# An antibody Fv against a Streptomyces transglycosylase SLT domain protein

An arginine on a target helix marks this site, met in the starting design by aspartates from both antibody chains. The target is a transglycosylase SLT domain-containing protein from Streptomyces, possibly just one domain of it. All structures and binding effects here come from computer prediction, not from bench experiments.

Target sequence: MRRRIRAVFIEAPDRAVAIADCQSFLDPPHILPNINGTRNWGLFQISDARLKELGGTPGKALDPEWNIHAAKRLWSRDRDFGDWPHCDRAFRGSPSPSPSP

Starting Fv: VH: QVQLPESGPRLVKPSETLSLTCSVSGESVNNRRYGWTWIRQHPGKGLEWIGNIFYSGRTDYSPSLKTRLTISIDTSKNQFYLRLNSATAADTAVYYCARTPLGGGSEEGPIGAMDVWGQGTTVTVSS VL: DIVMTQSPLSLPVTPGEPASISCRSSQSLLRKNKNTYLDWYLQKPGQSPQLLIYLVSNRFSGVPDRFSGSGSGTYFTLKISRVEAEDVGVYYCMQSKDDYDTFGQGTKVEIK

Computed backbone of the complex, before any changes:
């Protein structure tokens, strides 16, 4: 799974793997229901709203190739992981206490 | 049931290092779904976020404290730590540790919020 | 930094009456994933803070339905439909939109 994600996210391969691991434990059929009745789907936990926006279906979202490319499309809009902000903080945050910008 | 008791010295002399431990039970600090957070509250004042650490060892620090602040994690002891160098009387506070869910749906926890808190420990910085 | 400003800072209440607390952020708390990262906490006298509301309007587990949250963008409201004696304490809003979390100043709710 790591190699497949890296092959699509050539600009940020390590971070993309880390986001997927944080979101789903790199488990393509991972589905998490929300209290409001919506769901997050697959490797990158694509929400129902984003799924509709990307022209996807539940079946597509559980396919690892579709999910990875869907996540790449979301990433490409601003060239960041802003769709996954708290998992992204786990790999981005401020450096150690000395020389912080 | 997850618990996060804080521990450490109650008195710290000015210029010394303030050091606290959060001992986590009922959950692994190595869980990729959570961040581990320090918060403090000065006497008669509101809550101040200090910073957090993730299973990866990455940290976020409050800009006002970052030059003196180190947060660290020990997965073998299931603990995370706060160190604040060059303590002053302005560091006198109650210190809390907390758990923050990072990902998944709302049923796995409130993403970005602090869903479990310790009881708090009072630290006084005084000569 | 995102500045969180609460109003009022002190709120005397009569049991059985409604209460309302506002929170304003210096910038939008909405992210492109459609989530708004605004939470509410209650610190009862002598206790640790406890989560009440997350993502603007979702009640945390065990929180009574007399508590509700609403708002969008930069302006948010916590409402208590009928205040009970056990609701006294200090209420905080908090944002977790970016890399640094910040709390509001707190609103002290107390019985008149």
């Amino acid at each position: 799974m790591r190699r497949r994600i890296r092959a699509v996210f050539i600009e940020a391969p390590d971070r993309a793997v880390a986001i997927a691991d944080c979101q789903s434990f790199l488990d393509p059929p991972h589905i998490l229901p929300n209290i409001n009745g919506t769901r997050n789907w697959g490797l990158f936990q694509i929400s129902d709203a984003r799924l509709k926006e990307l022209g996807g279906t539940p079946g597509k979202a559980l396919d690892p190739e579709w999910n990875i490319h869907a996540a790449k499309r979301l990433w490409s809009r601003d060239r960041d992981f802003g769709d996954w902000p708290h998992c992204d903080r786990a790999f981005r945050g401020s450096p150690s206490p000395s020389p912080s910008p | 049931q997850v618990q996060l008791p804080e521990s450490g010295p109650r008195l710290v002399k000015p210029s010394e290092t303030l050091s606290l431990t959060c001992s986590v039970s009922g959950e692994s600090v190595n869980n990729r779904r959570y961040g581990w957070t320090w918060i403090r509250q000065h006497p008669g004042k509101g809550l101040e976020w200090i910073g957090n650490i993730f299973y990866s060892g990455r940290t976020d620090y409050s800009p006002s404290l970052k030059t003196r602040l180190t947060i660290s994690i020990d997965t073998s002891k299931n603990q995370f730590y706060l160190r604040l160098n060059s303590a002053t009387a302005a560091d006198t506070a109650v210190y809390y540790c907390a758990r923050t869910p990072l990902g998944g749906g709302s049923e796995e926890g409130p993403i970005g919020a602090m869903d479990v808190w310790g009881q708090g420990t009072t630290v006084t910085v005084s000569s | 930094d995102i500045v969180m400003t609460q109003s009022p800072l002190s709120l005397p209440v009569t049991p059985g009456e409604p209460a309302s607390i506002s929170c304003r952020s210096s910038q939008s708390l909405l992210r492109k994933n459609k989530n708004t990262y605004l939470d509410w906490y209650l610190q009862k006298p002598g206790q640790s803070p406890q989560l009440l509301i997350y993502l603007v309007s979702n009640r945390f587990s065990g929180v009574p339905d007399r508590f509700s949250g609403s708002g969008s963008g930069t302006y948010f409201t916590l409402k208590i439909s009928r205040v009970e004696a056990e609701d006294v304490g200090v209420y905080y809003c908090m944002q977790s939109k970016d890399d640094y979390d910040t709390f509001g100043q707190g609103t002290k709710v107390e019985i008149k």

HC and LC mark the binder's heavy and light chains, each numbered sequentially. Residues without a chain label, such as that arginine, R89, are the target's. Each round modifies the incumbent, the best design so far, and is compared with it.

## The H86–R89 helix and CDR-H3

Round 1 combines N to D at HC position 52 with Y to H at LC position 37, and is predicted to bind worse. In the incumbent, HC N52 hydrogen-bonds to R89 and LC Y37 rests against P85 and H86. An aspartate might seem a natural partner for R89, but the variant cannot be placed reliably, so its contacts are unknown and neither replacement can be singled out.

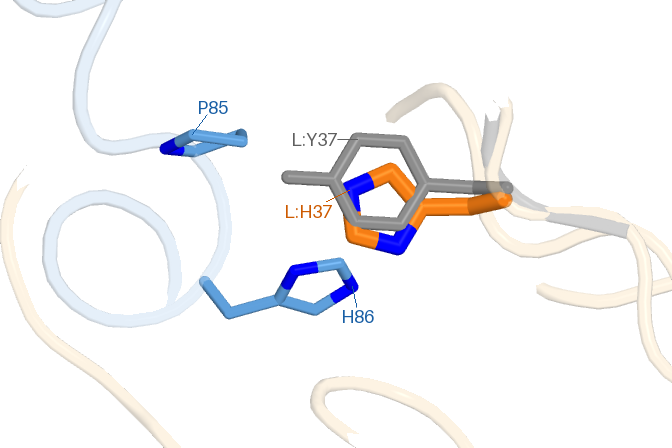
LC Y to H at position 37 near P85 and H86, overlaid on the earlier pose, with the old side chain gray, the new one orange and target residues blue. The close-ups each come from a single predicted structure, whose polar contacts are dashed; some don't hold up in repeat predictions, and the text doesn't count them.

Round 2, G to E at HC position 105 with Y to W at LC position 37, is predicted to be severely damaging. HC G105, in CDR-H3, only grazes L32, P33, N34 and N40. Either larger side chain could crowd the interface, but there is no trustworthy pose to check this against.

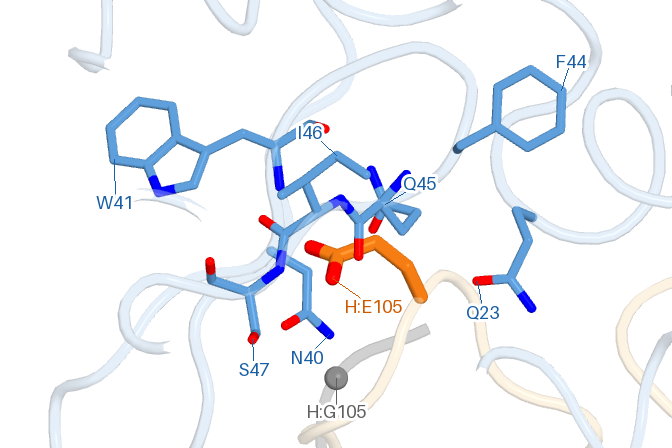
HC G to E at position 105, overlaid on the earlier pose, with target residues including Q23, N40 and Q45.

Round 3 pairs G to T at HC position 104 with R to W at LC position 31, and is expected to hurt. HC G104 lies lightly against Q23, L32, N40 and Q45, while LC R31 leans on P85. The pair restricts a flexible backbone and removes a charge, but the binding mode is again uncertain and the cause unresolved.

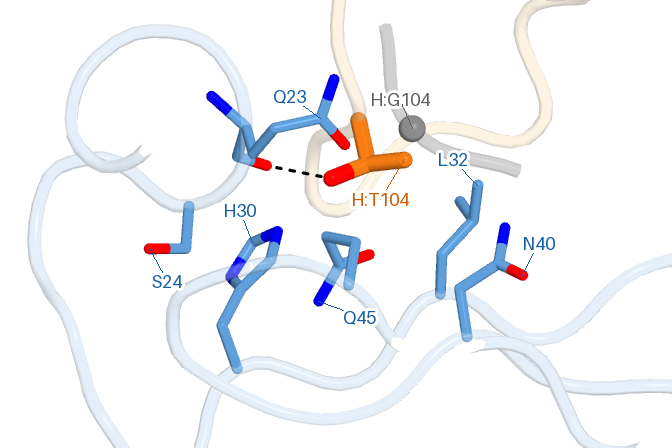
HC G to T at position 104, with target residues including Q23, L32, N40 and Q45.

In round 4, L to I at HC position 102 is predicted to be tolerated, with no real change. Isoleucine keeps leucine's contact with H86 and also reaches C22, suggesting that either medium aliphatic side chain fits. The starting design remains the incumbent.

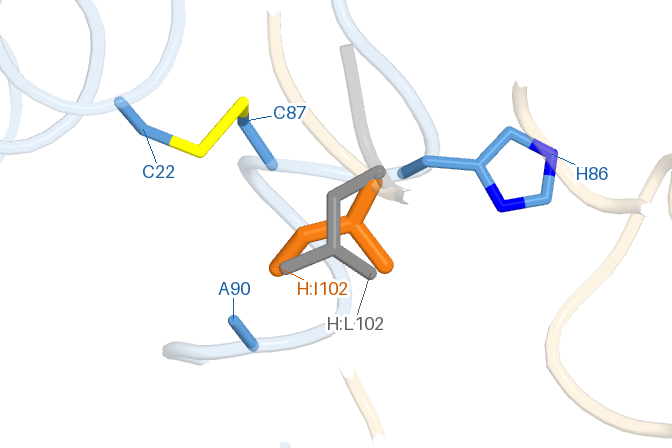
HC L to I at position 102, with C22, H86, C87 and A90.

## The face around R89

Round 5 brings F to Y at HC position 54 and G to S at HC position 109, and is predicted to bind better. The CDR-H2 tyrosine preserves the ring's packing against R89 and A90 and adds a hydrogen bond to R89, as its hydroxyl allows. HC S109 meets L32, where glycine had no stable contact.

Elsewhere, HC G104 gains a main-chain hydrogen bond with Q23, HC G105 bonds to H30 and LC K34 touches A49. HC R33 lets go of Q23, and HC S56 of F91. The credit cannot be divided, and both replacements are carried forward.

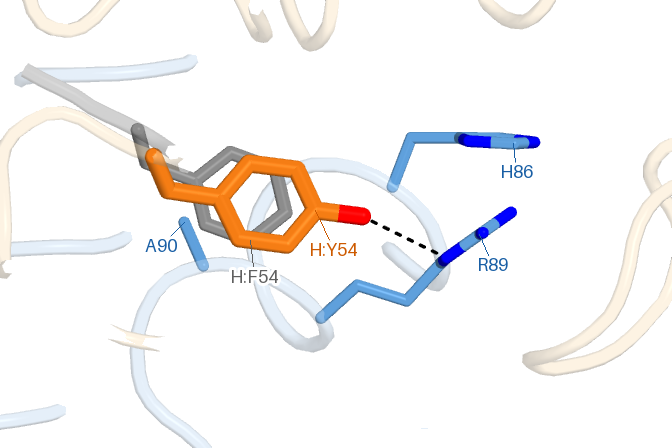
HC F to Y at position 54, with H86, R89 and A90.

Round 6, D to T at LC position 98, is level with the incumbent by the score and is not kept. Both residues bond to R89 through their own backbone, which probably makes the side chain's charge dispensable. HC S56 regains contact with F91, to no evident benefit.

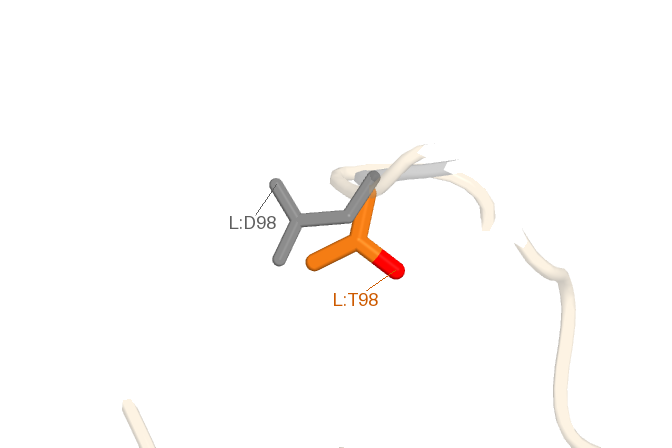
LC D to T at position 98, with no target residue near enough to draw.

For round 7, N to W at HC position 52 is predicted to destabilize the complex. The asparagine now only brushes R89, whereas tryptophan presses against both H86 and R89. More contact need not mean a better fit, and the indole may be too bulky for these polar surroundings.

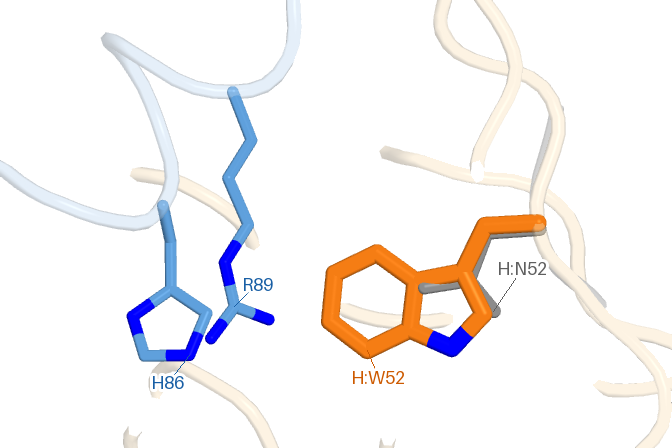
HC N to W at position 52, with H86 and R89.

Round 8 makes Y from L at HC position 102 and is predicted to bind much worse. Leucine contacts H86 and C87, but tyrosine retains only H86. HC E108 picks up I35 as LC N58 loses its bond to that residue's backbone. Since isoleucine was tolerated, the likely problem is the ring's size and shape.

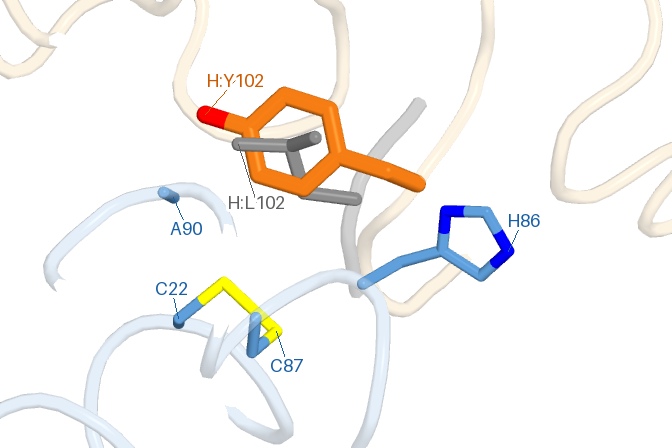
HC L to Y at position 102, with C22, H86, C87 and A90.

## CDR-L3 and CDR-H2

In round 9, K to H at LC position 97 is predicted to be advantageous and joins the incumbent. Neither residue holds a lasting contact with the target, and the touches of HC S109 on L32 and LC K34 on A49 disappear. The contacts do not explain the gain, though less positive charge near R89 and R92 is one possibility.

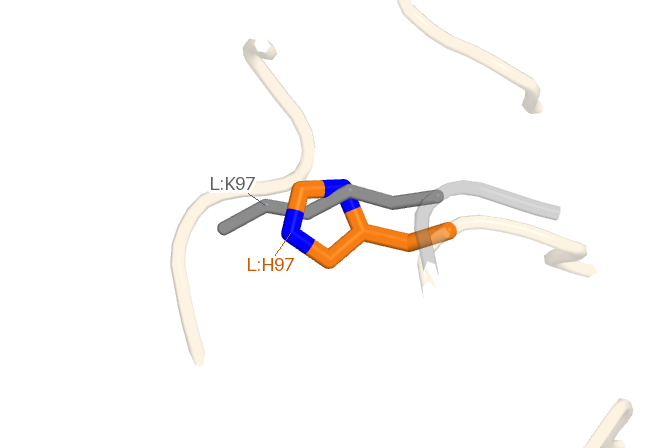
LC K to H at position 97, with no target residue close enough to show.

Round 10 joins Y to K at HC position 55 with S to R at LC position 96, and is expected to hurt badly. HC K55 gives up the tyrosine's packing on F91. LC R96 still bonds to H86 and packs against it, but lacks the serine's backbone bonds to H86 and R89. HC Y54, N-terminal neighbor of the lysine, loses its packing on R89, while HC S56 loses A90 and HC L102 loses H86. Both replacements bring positive charge toward an arginine-bearing surface, and either could be responsible.

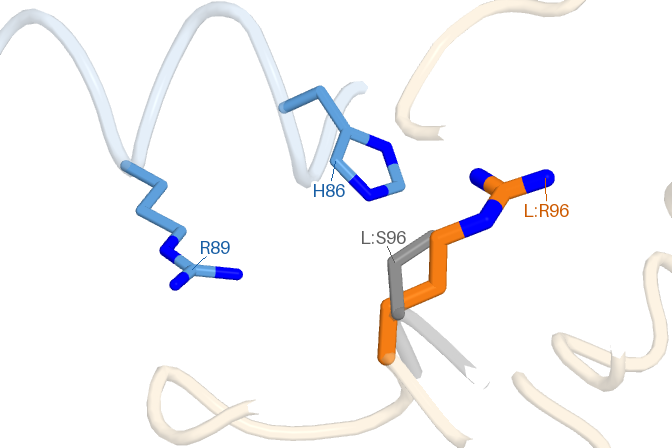
LC S to R at position 96, with H86 and R89.

Round 11, D to G at HC position 60 with D to E at LC position 101, is far inferior by the score. HC D60 has only a marginal contact with R89, and glycine has no steady one. LC E101 keeps the salt bridge to R89, but LC S96 loses a hydrogen bond to H86. Removing one carboxylate and lengthening another may disturb the polar network, although their shares are unknown.

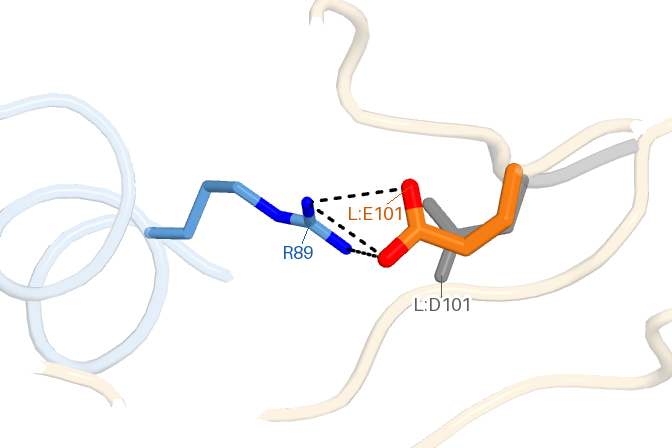
LC D to E at position 101, with R89.

In round 12, R to D at HC position 58 is predicted to destabilize the complex strongly. Arginine bonds to the R89 backbone and lies against A90. Aspartate instead contacts G93 and hydrogen-bonds to S94, while LC N58 loses its packing on I35. The new bonds apparently cannot replace a long side chain that donates a hydrogen bond at the end of the helix.

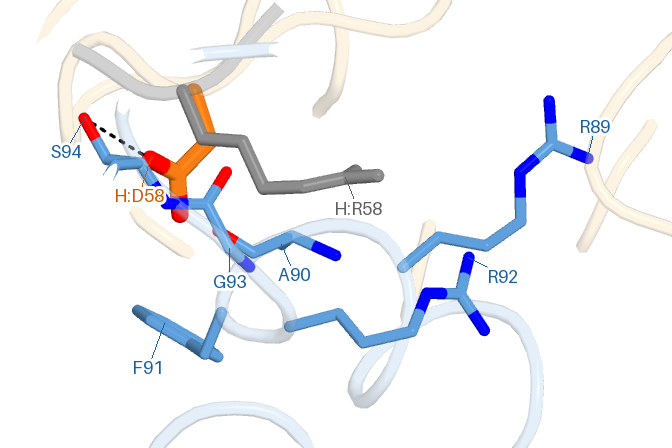
HC R to D at position 58, with the target stretch from R89 to S94.

## The C22–I35 stretch and the A90 backbone

Round 13, G to I at HC position 104, is predicted to be highly damaging. Glycine forms main-chain hydrogen bonds with C22 and Q23, which isoleucine trades for packing against L32, N40 and Q45. A branched side chain probably prevents the close backbone approach, a reading that also fits the threonine in round 3.

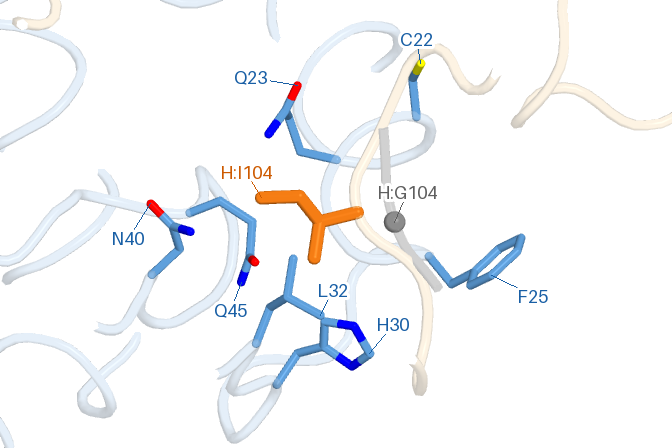
HC G to I at position 104, with target residues including C22, Q23, L32, N40 and Q45.

Round 14 tries Y to R at LC position 54, in the framework, and is predicted to bind far worse. Both residues merely skim I35, so direct contacts do not account for the drop. LC S96 loses a hydrogen bond to H86, hinting that the tyrosine may support the surrounding loops.

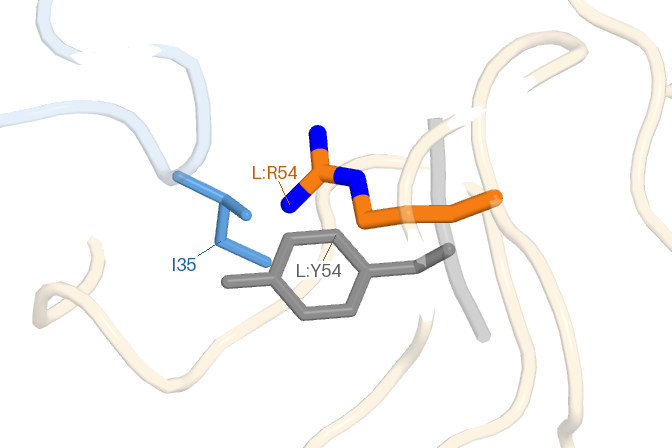
LC Y to R at position 54, with I35.

Round 15 combines L to I at HC position 102 with G to N at HC position 105, and is expected to hurt greatly. HC I102 contacts C22 and H86 but lacks leucine's packing and main-chain bond with C87. HC N105 sits against H30, which glycine only grazed. Isoleucine's neutrality in round 4 casts suspicion on the asparagine, but that was an earlier incumbent, so the attribution is tentative.

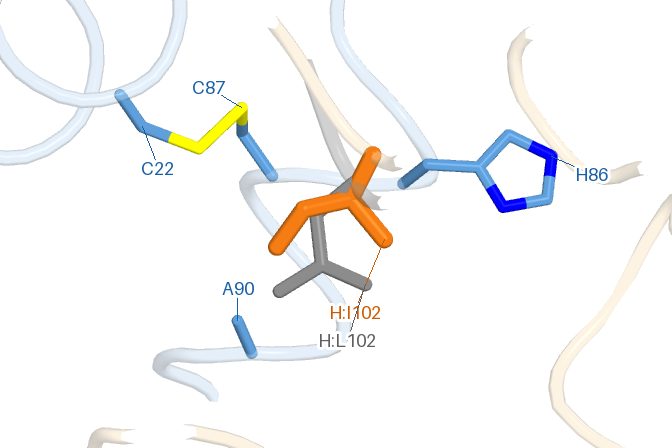
HC L to I at position 102, with C22, H86, C87 and A90.

In round 16, S to N at HC position 56 is predicted to stabilize the complex and is kept. Both residues hydrogen-bond to the A90 backbone. HC S109 returns to L32 and LC S96 packs against H86, while LC D98 loses its backbone bond to R89. The longer amide may hold A90 at a more comfortable spacing, though the contacts do not establish this.

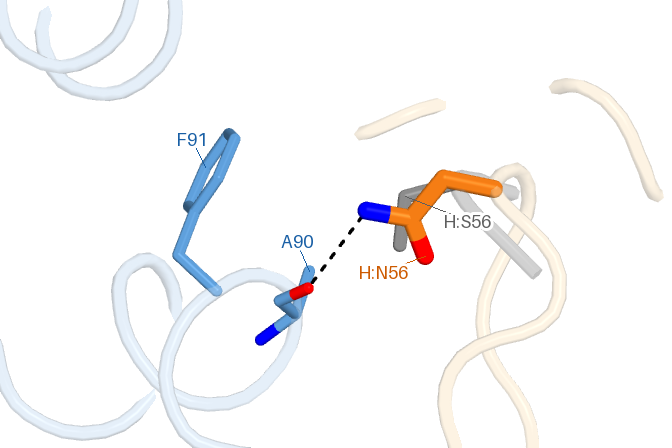
HC S to N at position 56, with A90 and F91.

## The whole interface

The best design comes from round 16 and carries HC Y54, N56 and S109 with LC H97. It is predicted to bind far better than the start, and its interface is modelled with confidence.

Final Fv: VH: QVQLPESGPRLVKPSETLSLTCSVSGESVNNRRYGWTWIRQHPGKGLEWIGNIYYNGRTDYSPSLKTRLTISIDTSKNQFYLRLNSATAADTAVYYCARTPLGGGSEESPIGAMDVWGQGTTVTVSS VL: DIVMTQSPLSLPVTPGEPASISCRSSQSLLRKNKNTYLDWYLQKPGQSPQLLIYLVSNRFSGVPDRFSGSGSGTYFTLKISRVEAEDVGVYYCMQSHDDYDTFGQGTKVEIK

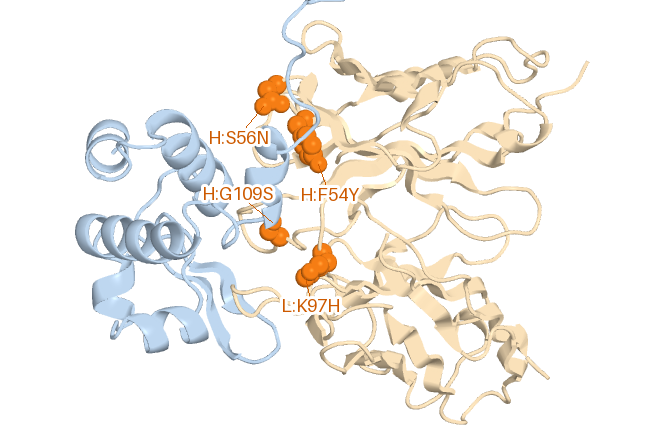
The final complex, with the target pale blue, the binder pale orange and the side chains that differ from the start as orange spheres.

The predictions favor a binder centered on H86 and R89. R89 takes salt bridges from HC D60 and LC D101, and an aromatic hydrogen-bonding partner at HC 54. H86 suits a medium aliphatic residue at HC 102, packing from HC I111 and LC Y37, and a small polar residue at LC 96. The backbone around A90 favors asparagine at HC 56 and a long donor at HC 58, while C22 and Q23 favor glycine at HC 104.

Around this core, the model pairs HC R32 and R33 with D21, LC K32 with D78 and D80, LC K34 with E53, and LC D99 with R92. The predictions argue against large aromatics at HC 52 or 102, branching at HC 104, aspartate at HC 58 and arginine at LC 54. On the weaker evidence of paired replacements, they also favor keeping HC G105 and LC Y37 and adding no positive charge near R89.